# A nanobody against a bacterial pyridoxamine 5'-phosphate oxidase domain protein

A tyrosine projects from a helix in this site, with leucines and a glutamine nearby and a tryptophan beside the adjoining strands. The target is a bacterial pyridoxamine 5'-phosphate oxidase N-terminal domain-containing protein, and the binder is a nanobody. All structures and changes in binding described here come from computation, with nothing measured.

Target sequence: MSDTQRDAFLDEVRVAVLVIERADKGPLCAPVWYRYADGAFQISMENDSAKAVLLRRAGRASLCVQDESIPYRYVTAEGPIEVEVIGGEVRHELVREMASRYLGDELGRQYADGYPPELEGGALVTLRPRRWRTEMY

Starting nanobody: QVQLVESGGGLVQAGDSLRLSCAASGRTSSIILMGWFRQAPGKERERVASIVVRNGNTDYADSVKGRFTISRDNAKRTLYLQMNTLKPEDTAVYYCAALAEYVNMYWGQGTQVTVSS

Predicted complex (target, then binder):
């Protein structure tokens, strides 16, 4: 893919697989919602989650986004990770935007009500790709 | 990680009431939203009602407002759908659903509701 084709692919609504190294086991693989903007992946999670703990420890991750329809396509990215604790209002707005994108407006609004602005404990994960791999089959 | 089992479906007459139950087991503490969906033959699955676990807020499809009531028993980890004033167009397979953090959506196997005239 060209850089433009890659960015257009990532801008479509797709579930990513986040891959996080572990010291004593094979890597953790977790499906995640993401936002791709300004050359970075942004992922919301609980600050005390296993994913957040492992990401802080590793300081890096890989991510795969694929299209399972013919012709098959995928994008992988790997690079440094930052985990930022975010306030409840910031987390609520991020979840509302992401849930509307992935679930549609109606279900997304209801999902976001499960993360009200007064609820703390959110983290924003930013992956800045240092390496890309893109393929079309 | 979450199992959902529906019960309470059956054959009823138009105007009757029916109560559906959904027992949740497994890692239920991660559930954010629960709901009932239905699918009639040849149609897409549609949302009937939903409830936010943390605060109990409910929402309903327009076609069932005032007739159906969603509720949840936290202690029993059971979701209910009280269906009153049933109509033939309510005939469908009813599915319990739970949405956990982000991508984790779980479905039951469904229970048939048939409403005869």
């Amino acid at each position: 893919m060209s850089d433009t084709q890659r960015d257009a692919f990532l801008d479509e609504v797709r579930v990513a697989v986040l891959v996080i190294e572990r010291a004593d086991k094979g890597p953790l693989c977790a499906p995640v919602w993401y936002r791709y903007a300004d050359g970075a992946f942004q992922i919301s999670m609980e600050n005390d989650s296993a994913k957040a703990v492992l990401l802080r420890r590793a300081g890096r991750a890989s991510l795969c986004v694929q299209d399972e329809s013919i012709p098959y396509r995928y994008v992988t990215a790997e690079g440094p990770i930052e985990v930022e604790v975010i306030g409840g209002e910031v987390r609520h707005e991020l979840v509302r935007e992401m849930a509307s994108r992935y679930l549609g407006d109606e279900l997304g609004r209801q999902y976001a009500d499960g993360y009200p602005p007064e609820l703390e404990g959110g983290a924003l994960v930013t992956l800045r790709p240092r390496r890309w791999r893109t393929e079309m089959y | 990680q979450v199992q959902l089992v529906e019960s309470g479906g059956g054959l009823v007459q138009a105007g009757d009431s029916l109560r559906l139950s959904c027992a949740a087991s497994g890692r239920t503490s991660s559930i954010i939203l629960m709901g009932w969906f239905r699918q009639a033959p040849g149609k897409e699955r549609e949302r009937v009602a939903s409830i936010v676990v943390r605060n109990g807020n409910t929402d309903y499809a327009d076609s069932v407002k005032g007739r159906f009531t969603i509720s949840r028993d936290n202690a029993k980890r059971t979701l209910y759908l009280q269906m009153n004033t049933l109509k033939p167009e309510d005939t469908a397979v009813y599915y319990c659903a739970a949405l956990a953090e982000y991508v984790n959506m779980y479905w039951g196997q469904g229970t048939q509701v048939t409403v005869s005239s």

Numbering runs sequentially along each chain, without an antibody scheme. At the start, the nanobody's CDR3 reaches the target's Trp33 and Tyr111, CDR1 meets Tyr111 from its own position, and CDR2 lies along the helix around Gln110. Every mutation is in the nanobody, and each mutant is built from and compared with the best design so far.

## 1. Position 99

Changing leucine 99 to tyrosine in CDR3 makes the modelled interaction stronger. Both side chains rest against the target's Leu103 and Tyr111, but the broader ring probably covers this hydrophobic patch more fully. The target's Tyr111 also gains a contact with the nanobody's Leu33 and a hydrogen bond from the backbone of Ala100, although a bond to the target's Ser44 backbone is lost. Tyr99 is carried forward.

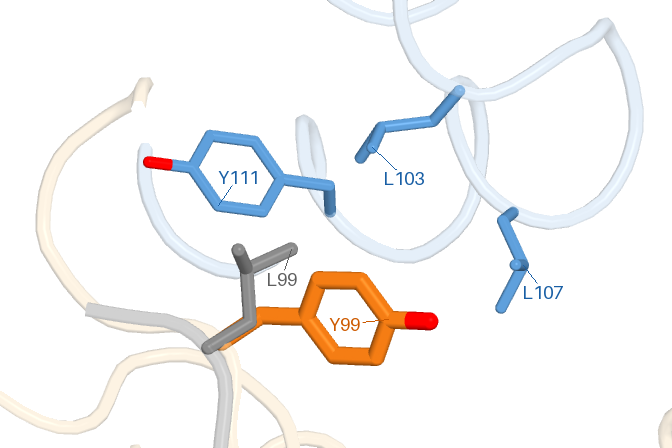
Leucine 99 to tyrosine beside the target's Leu103, Leu107 and Tyr111, with the old side chain gray, the new one orange and target residues blue. Each close-up shows one of several predicted models, with close polar atoms joined by dashes; the discussion ignores those that don't recur across predictions.

## 2. Positions 54, 99 and 103

This mutant combines arginine 54 to glycine, tyrosine 99 to leucine and valine 103 to isoleucine, and is predicted to bind far worse. In CDR2, glycine gives up the arginine's hydrogen bond to the target's Gly114 backbone and its contacts with Pro116 and Leu119. Ile103 no longer reaches the target's Val32, and Leu99 undoes the previous gain. The blame cannot be divided among them, and all are discarded.

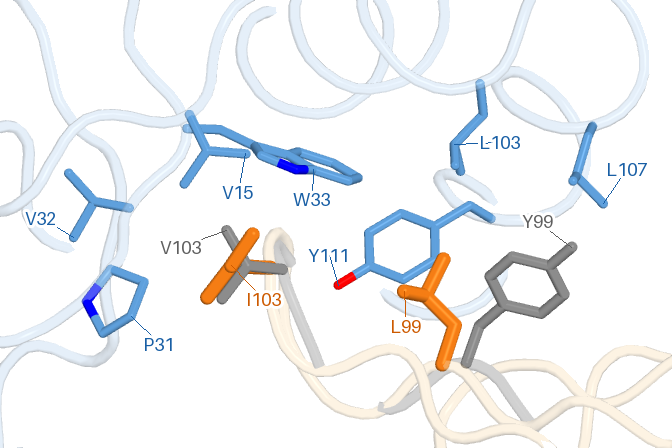
Valine 103 to isoleucine and tyrosine 99 to leucine, with the target's Val15, Pro31, Val32, Trp33, Leu103 and Tyr111.

## 3. Positions 102 and 103

Together, tyrosine 102 to serine and valine 103 to proline are predicted to be advantageous. Serine loses much of the ring's packing and its hydrogen bond to the target's Ser44, while keeping contact with Trp33 and a backbone bond to Tyr111. Proline takes over the valine's place against the target's Val15, Pro31, Val32 and Trp33, and may stiffen CDR3. The nanobody's Glu101 also ceases to crowd the target's like-charged Glu46. Both mutations are kept, with neither earning the credit alone.

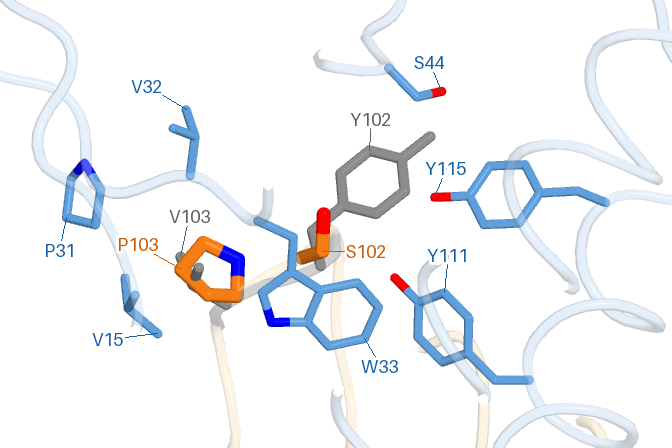
Tyrosine 102 to serine and valine 103 to proline, near the target's Val15, Pro31, Val32, Trp33, Ser44 and Tyr111.

## 4. Positions 52 and 102

With valine 52 to serine and serine 102 to leucine, the modelled interaction gets much weaker. Val52 lay against the target's Gln110 and Asp113, which the smaller serine only grazes. Leu102 adds packing with the target's Tyr111, and CDR2 finds new hydrogen bonds to the helix, but these do not compensate. Lost cover at 52, hydrophobic bulk at 102, or both could be responsible.

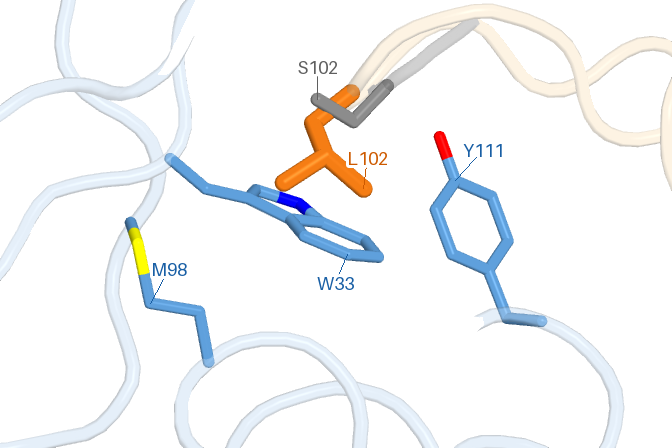
Serine 102 to leucine, with the target's Trp33, Met98 and Tyr111.

## 5. Positions 32, 52 and 102

Isoleucine 32 to methionine, valine 52 to isoleucine and serine 102 to phenylalanine give a mutant predicted to bind far worse. It cannot be placed reliably on the target, so there are no new contacts to read. The old Ile32, in CDR1, sat against the target's Tyr111, Gly114 and Tyr115. Lengthening or enlarging side chains in all the loops at once may overfill the interface.

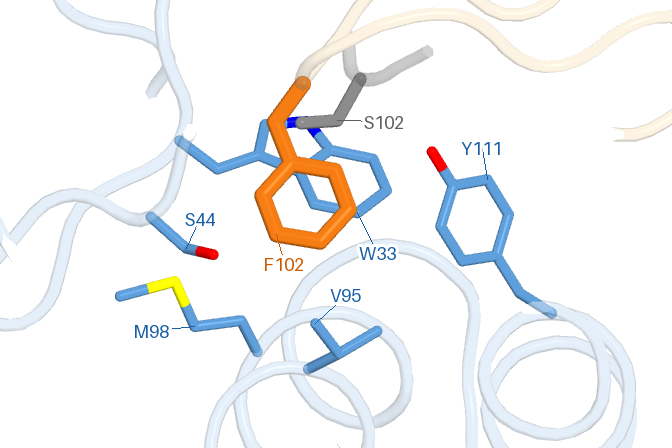
Serine 102 to phenylalanine, with the target's Trp33, Ser44, Val95, Met98 and Tyr111.

## 6. Position 33

On its own, leucine 33 to arginine is predicted to be severely damaging. The leucine lay against the target's Gln110 and Tyr111. With arginine, the nanobody adopts a different pose, in which the new side chain forms a salt bridge with the target's Glu46, touches Tyr115 and comes close to the like-charged Arg91. A long, charged group apparently cannot use the leucine's seat, and the salt bridge is a poor exchange.

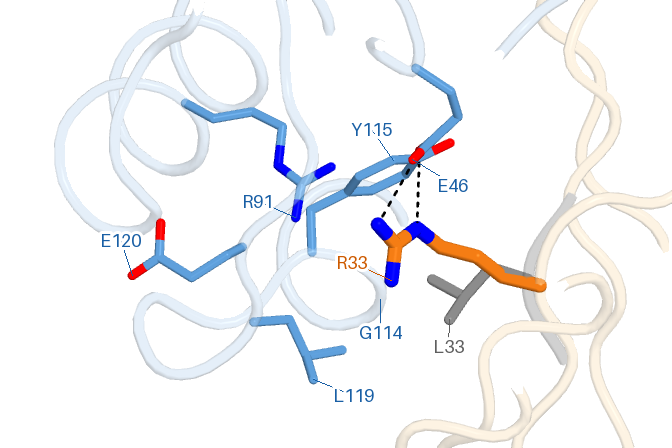
Leucine 33 to arginine, with the old binder laid onto the new pose, near the target's Glu46, Arg91 and Tyr115.

## 7. Positions 32 and 55

The modelled interaction weakens sharply when isoleucine 32 to tyrosine is paired with asparagine 55 to glycine. Tyr32 keeps contact with the target's Tyr115 but loses Tyr111 and Gly114. Asn55 only brushed the target's Asp113, and glycine makes no lasting contact. A poorly fitting ring at 32 is a plausible cause, though glycine could also loosen CDR2, where Arg54 slips off the target's Pro116.

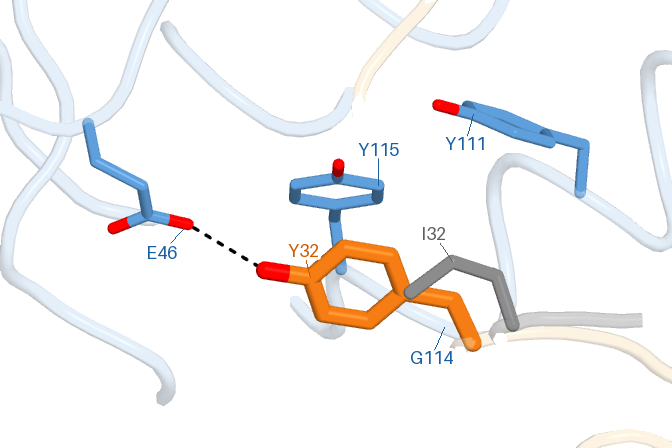
Isoleucine 32 to tyrosine, with the target's Glu46, Tyr111, Gly114 and Tyr115.

## 8. Position 99

A mutant carrying only tyrosine 99 to arginine is predicted to bind much worse. Arginine still reaches the target's Leu103 and Tyr111, so the partners alone do not explain the drop. Presumably it brings a charge into a hydrophobic patch with nothing to pair with. Elsewhere, the nanobody's Ile32 loses the target's Gly114, and its Asp59 stops packing against Gln110. Tyr99 stays.

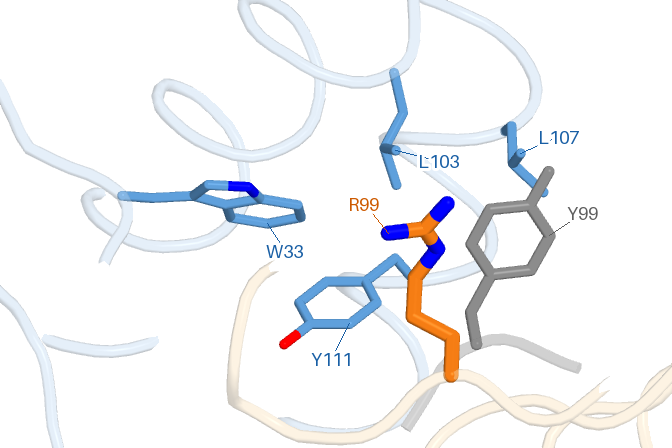
Tyrosine 99 to arginine, with the target's Trp33, Leu103, Leu107 and Tyr111.

## 9. Position 100

Alanine 100 to leucine is predicted to be tolerated, leaving binding about the same. Either residue makes a hydrogen bond to the target's Tyr111 through its backbone, and the larger side chain finds no partner. This position seems to contribute mainly through its main chain. Ala100 is retained.

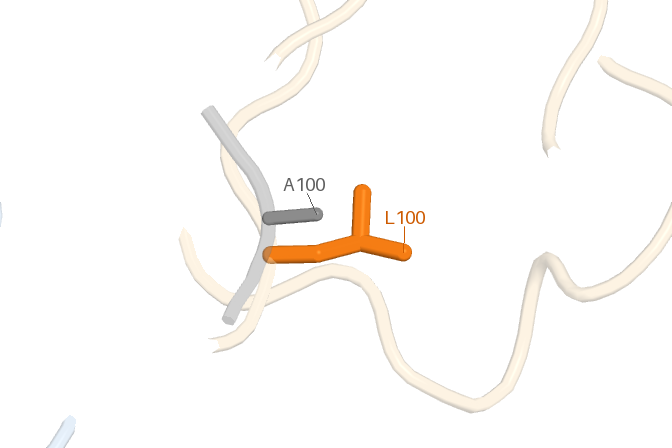
Alanine 100 to leucine, with no target residue close enough to be drawn.

## 10. Positions 54, 100 and 102

Combining arginine 54 to methionine, alanine 100 to phenylalanine and serine 102 to phenylalanine makes the modelled interaction far weaker. Methionine keeps the target's Pro116 and Leu119 but loses the bond to Gly114, while Phe100 preserves its backbone bond to Tyr111. Phe102 adds packing against the target's Val95 and Tyr111, yet loses the backbone bond that Ser102 made to Tyr111. Extra hydrophobic contact may be distorting CDR3, although no single mutation is isolated.

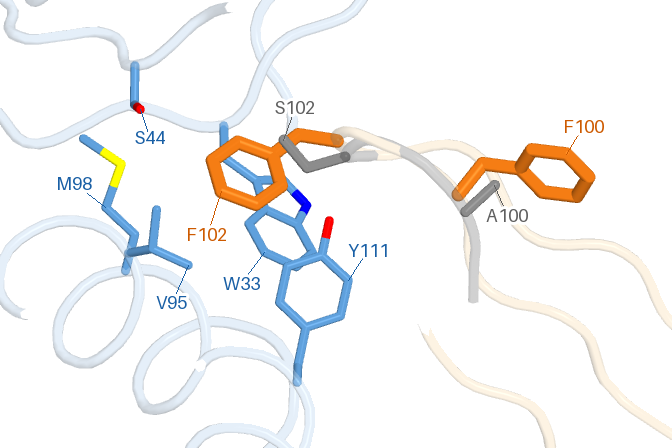
Serine 102 and alanine 100 each changed to phenylalanine, with the target's Trp33, Ser44, Val95, Met98 and Tyr111.

## 11. Positions 33, 59 and 103

Leucine 33 to serine, aspartate 59 to glutamate and proline 103 to valine are jointly predicted to be very damaging. No dependable binding arrangement emerges. Serine would remove the leucine's cover over the target's Gln110 and Tyr111. Glutamate retains a negative charge at a position already close to the target's Glu106, and valine gives up proline's rigidity. Any of these might contribute.

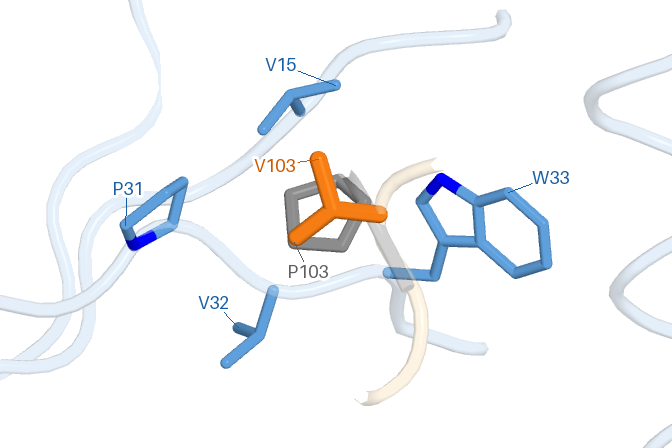
Proline 103 to valine, with the target's Val15, Pro31, Val32 and Trp33.

## 12. Positions 54, 102 and 105

With arginine 54 to serine, serine 102 to glutamine and methionine 105 to glutamate, the nanobody is predicted to bind better. Gln102 lies against the target's Val32 and Trp33, hydrogen-bonds to the backbones of Trp33 and Ser44, and keeps its own backbone bond to Tyr111. An amide on a longer arm suits such exposed main-chain groups, making it the likeliest source of the gain, though it is not tested alone.

Ser54 surrenders the arginine's contacts and only skims the target's Asp113 and Gly114. Glu105 has no steady partner, where methionine just reached the target's Leu103. The Ile32 and Asp59 contacts lost in mutant 8 disappear here too, so they seem dispensable. All three mutations are carried forward.

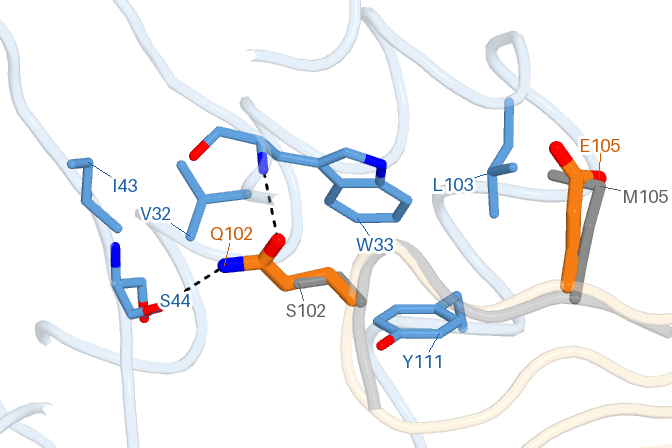
Serine 102 to glutamine and methionine 105 to glutamate, with the target's Val32, Trp33, Ile43, Ser44, Leu103 and Tyr111.

## 13. Position 54

Serine 54 to threonine leaves the modelled interaction essentially unchanged. Both residues make only glancing contact with the target's Asp113 and Gly114, so the added methyl group appears to have nothing to fill. Ser54 remains.

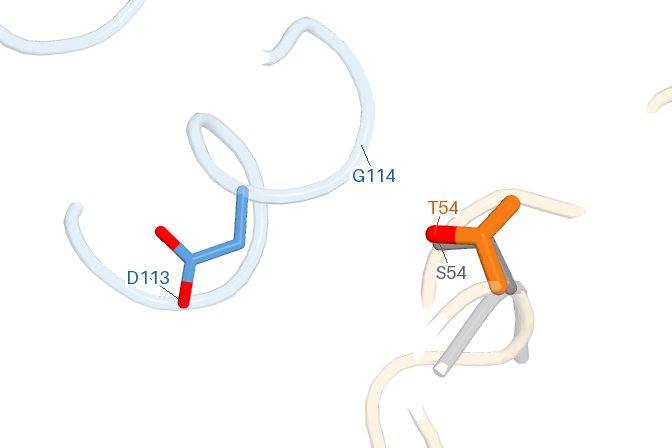
Serine 54 to threonine, beside the target's Asp113 and Gly114.

## 14. Positions 102 and 103

Glutamine 102 to phenylalanine, together with proline 103 to valine, is predicted to make binding far worse. Valine meets the same target residues as proline. The phenylalanine ring touches the target's Trp33, Ser44, Val95 and Tyr111, but cannot make glutamine's hydrogen bonds to the backbone. Losing those bonds is a likely cost, perhaps compounded by a more flexible loop.

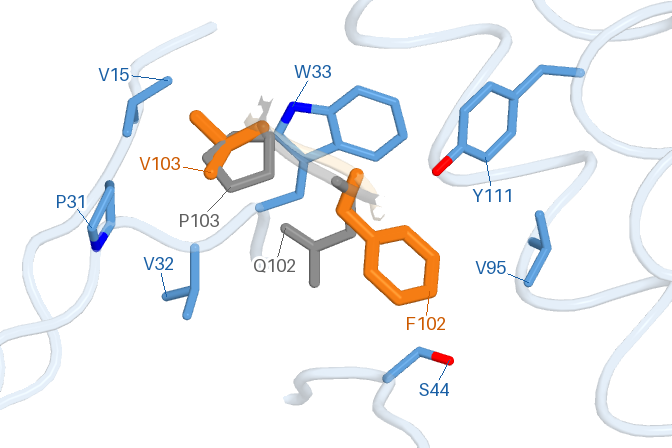
Glutamine 102 to phenylalanine and proline 103 to valine, with the target's Val15, Pro31, Val32, Trp33, Ser44, Val95 and Tyr111.

## 15. Position 54

Changing serine 54 to aspartate is predicted to be neutral. The slight contact with the target's Asp113 and Gly114 vanishes, and the new charge carries no evident penalty despite that acidic neighbor. Position 54 seems peripheral in this design, and serine is kept.

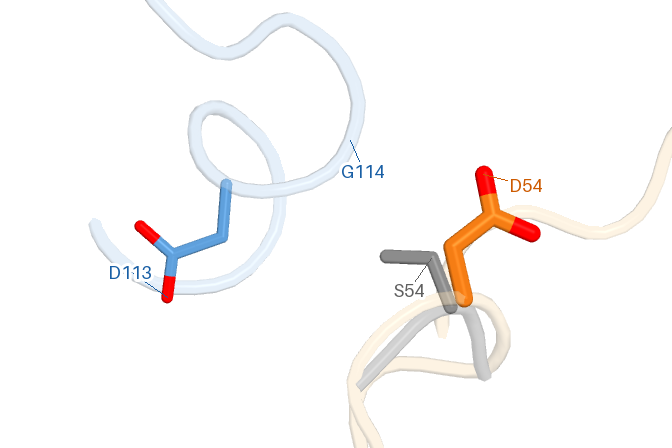
Serine 54 to aspartate, with the target's Asp113 and Gly114.

## 16. Positions 33, 50 and 99

The combination of leucine 33 to glycine, serine 50 to lysine and tyrosine 99 to phenylalanine is predicted to bind much worse. Its position on the target is too uncertain to give contacts. Glycine would strip away packing against the target's Leu107, Gln110 and Tyr111, while lysine puts a long, charged chain where serine bonded to Gln110. The effect of removing the hydroxyl at 99 cannot be separated from these.

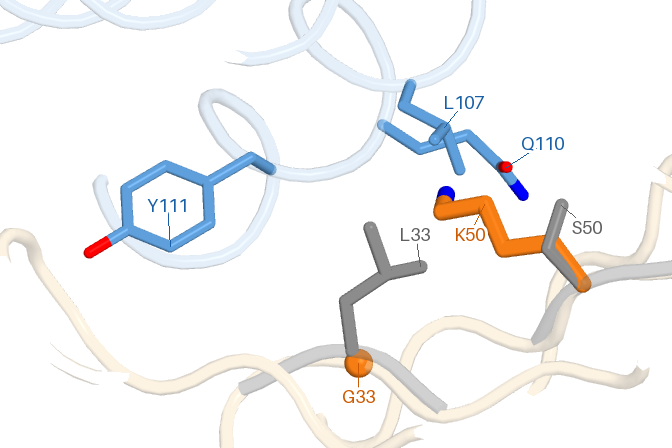
Serine 50 to lysine and leucine 33 to glycine, laid onto the earlier design's pose, with the target's Leu107, Gln110 and Tyr111.

## What this target wants

The best design overall is mutant 12, which differs from the start by Ser54, Tyr99, Gln102, Pro103 and Glu105. It is predicted to bind far better than the starting nanobody, and its interface is modelled with confidence.

Final nanobody: QVQLVESGGGLVQAGDSLRLSCAASGRTSSIILMGWFRQAPGKERERVASIVVSNGNTDYADSVKGRFTISRDNAKRTLYLQMNTLKPEDTAVYYCAAYAEQPNEYWGQGTQVTVSS

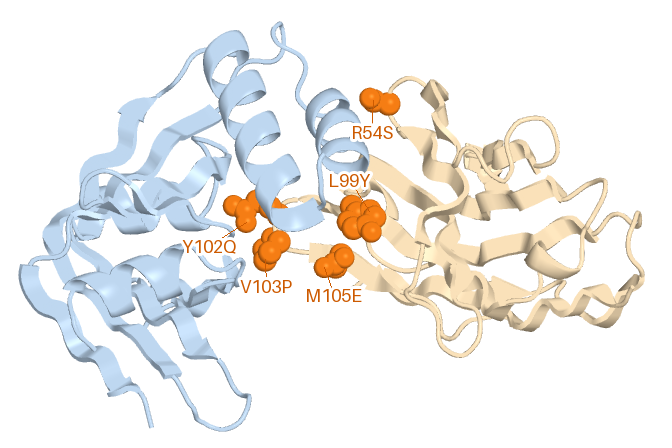
The final complex, with the target pale blue, the nanobody pale orange and side chains that differ from the start as orange spheres.

The predictions favor hydrophobic cover around the target's Tyr111, supplied by the nanobody's Ile32, Leu33 and Tyr99, with backbone hydrogen bonds from positions 100 and 102. Tyrosine at 99 outperforms both leucine and arginine. Near the target's Trp33 and Ser44, they favor a glutamine at 102 that can bond to the backbone, followed by a compact proline against Val15, Pro31 and Val32, although both arrived alongside other mutations.

Along the helix, the favored design keeps the nanobody's small, polar Ser50 and branched Val52 at the target's Gln110, and its framework Arg47 paired with Glu106. Position 54 accepts several small polar residues, and position 100 takes alanine or leucine.

The clearest thing to avoid is arginine at 33 or 99. Shrinking Leu33, replacing Ile32 or Val52, and putting leucine or phenylalanine at 102 are also disfavored in the predictions, though that evidence comes only from combined mutations.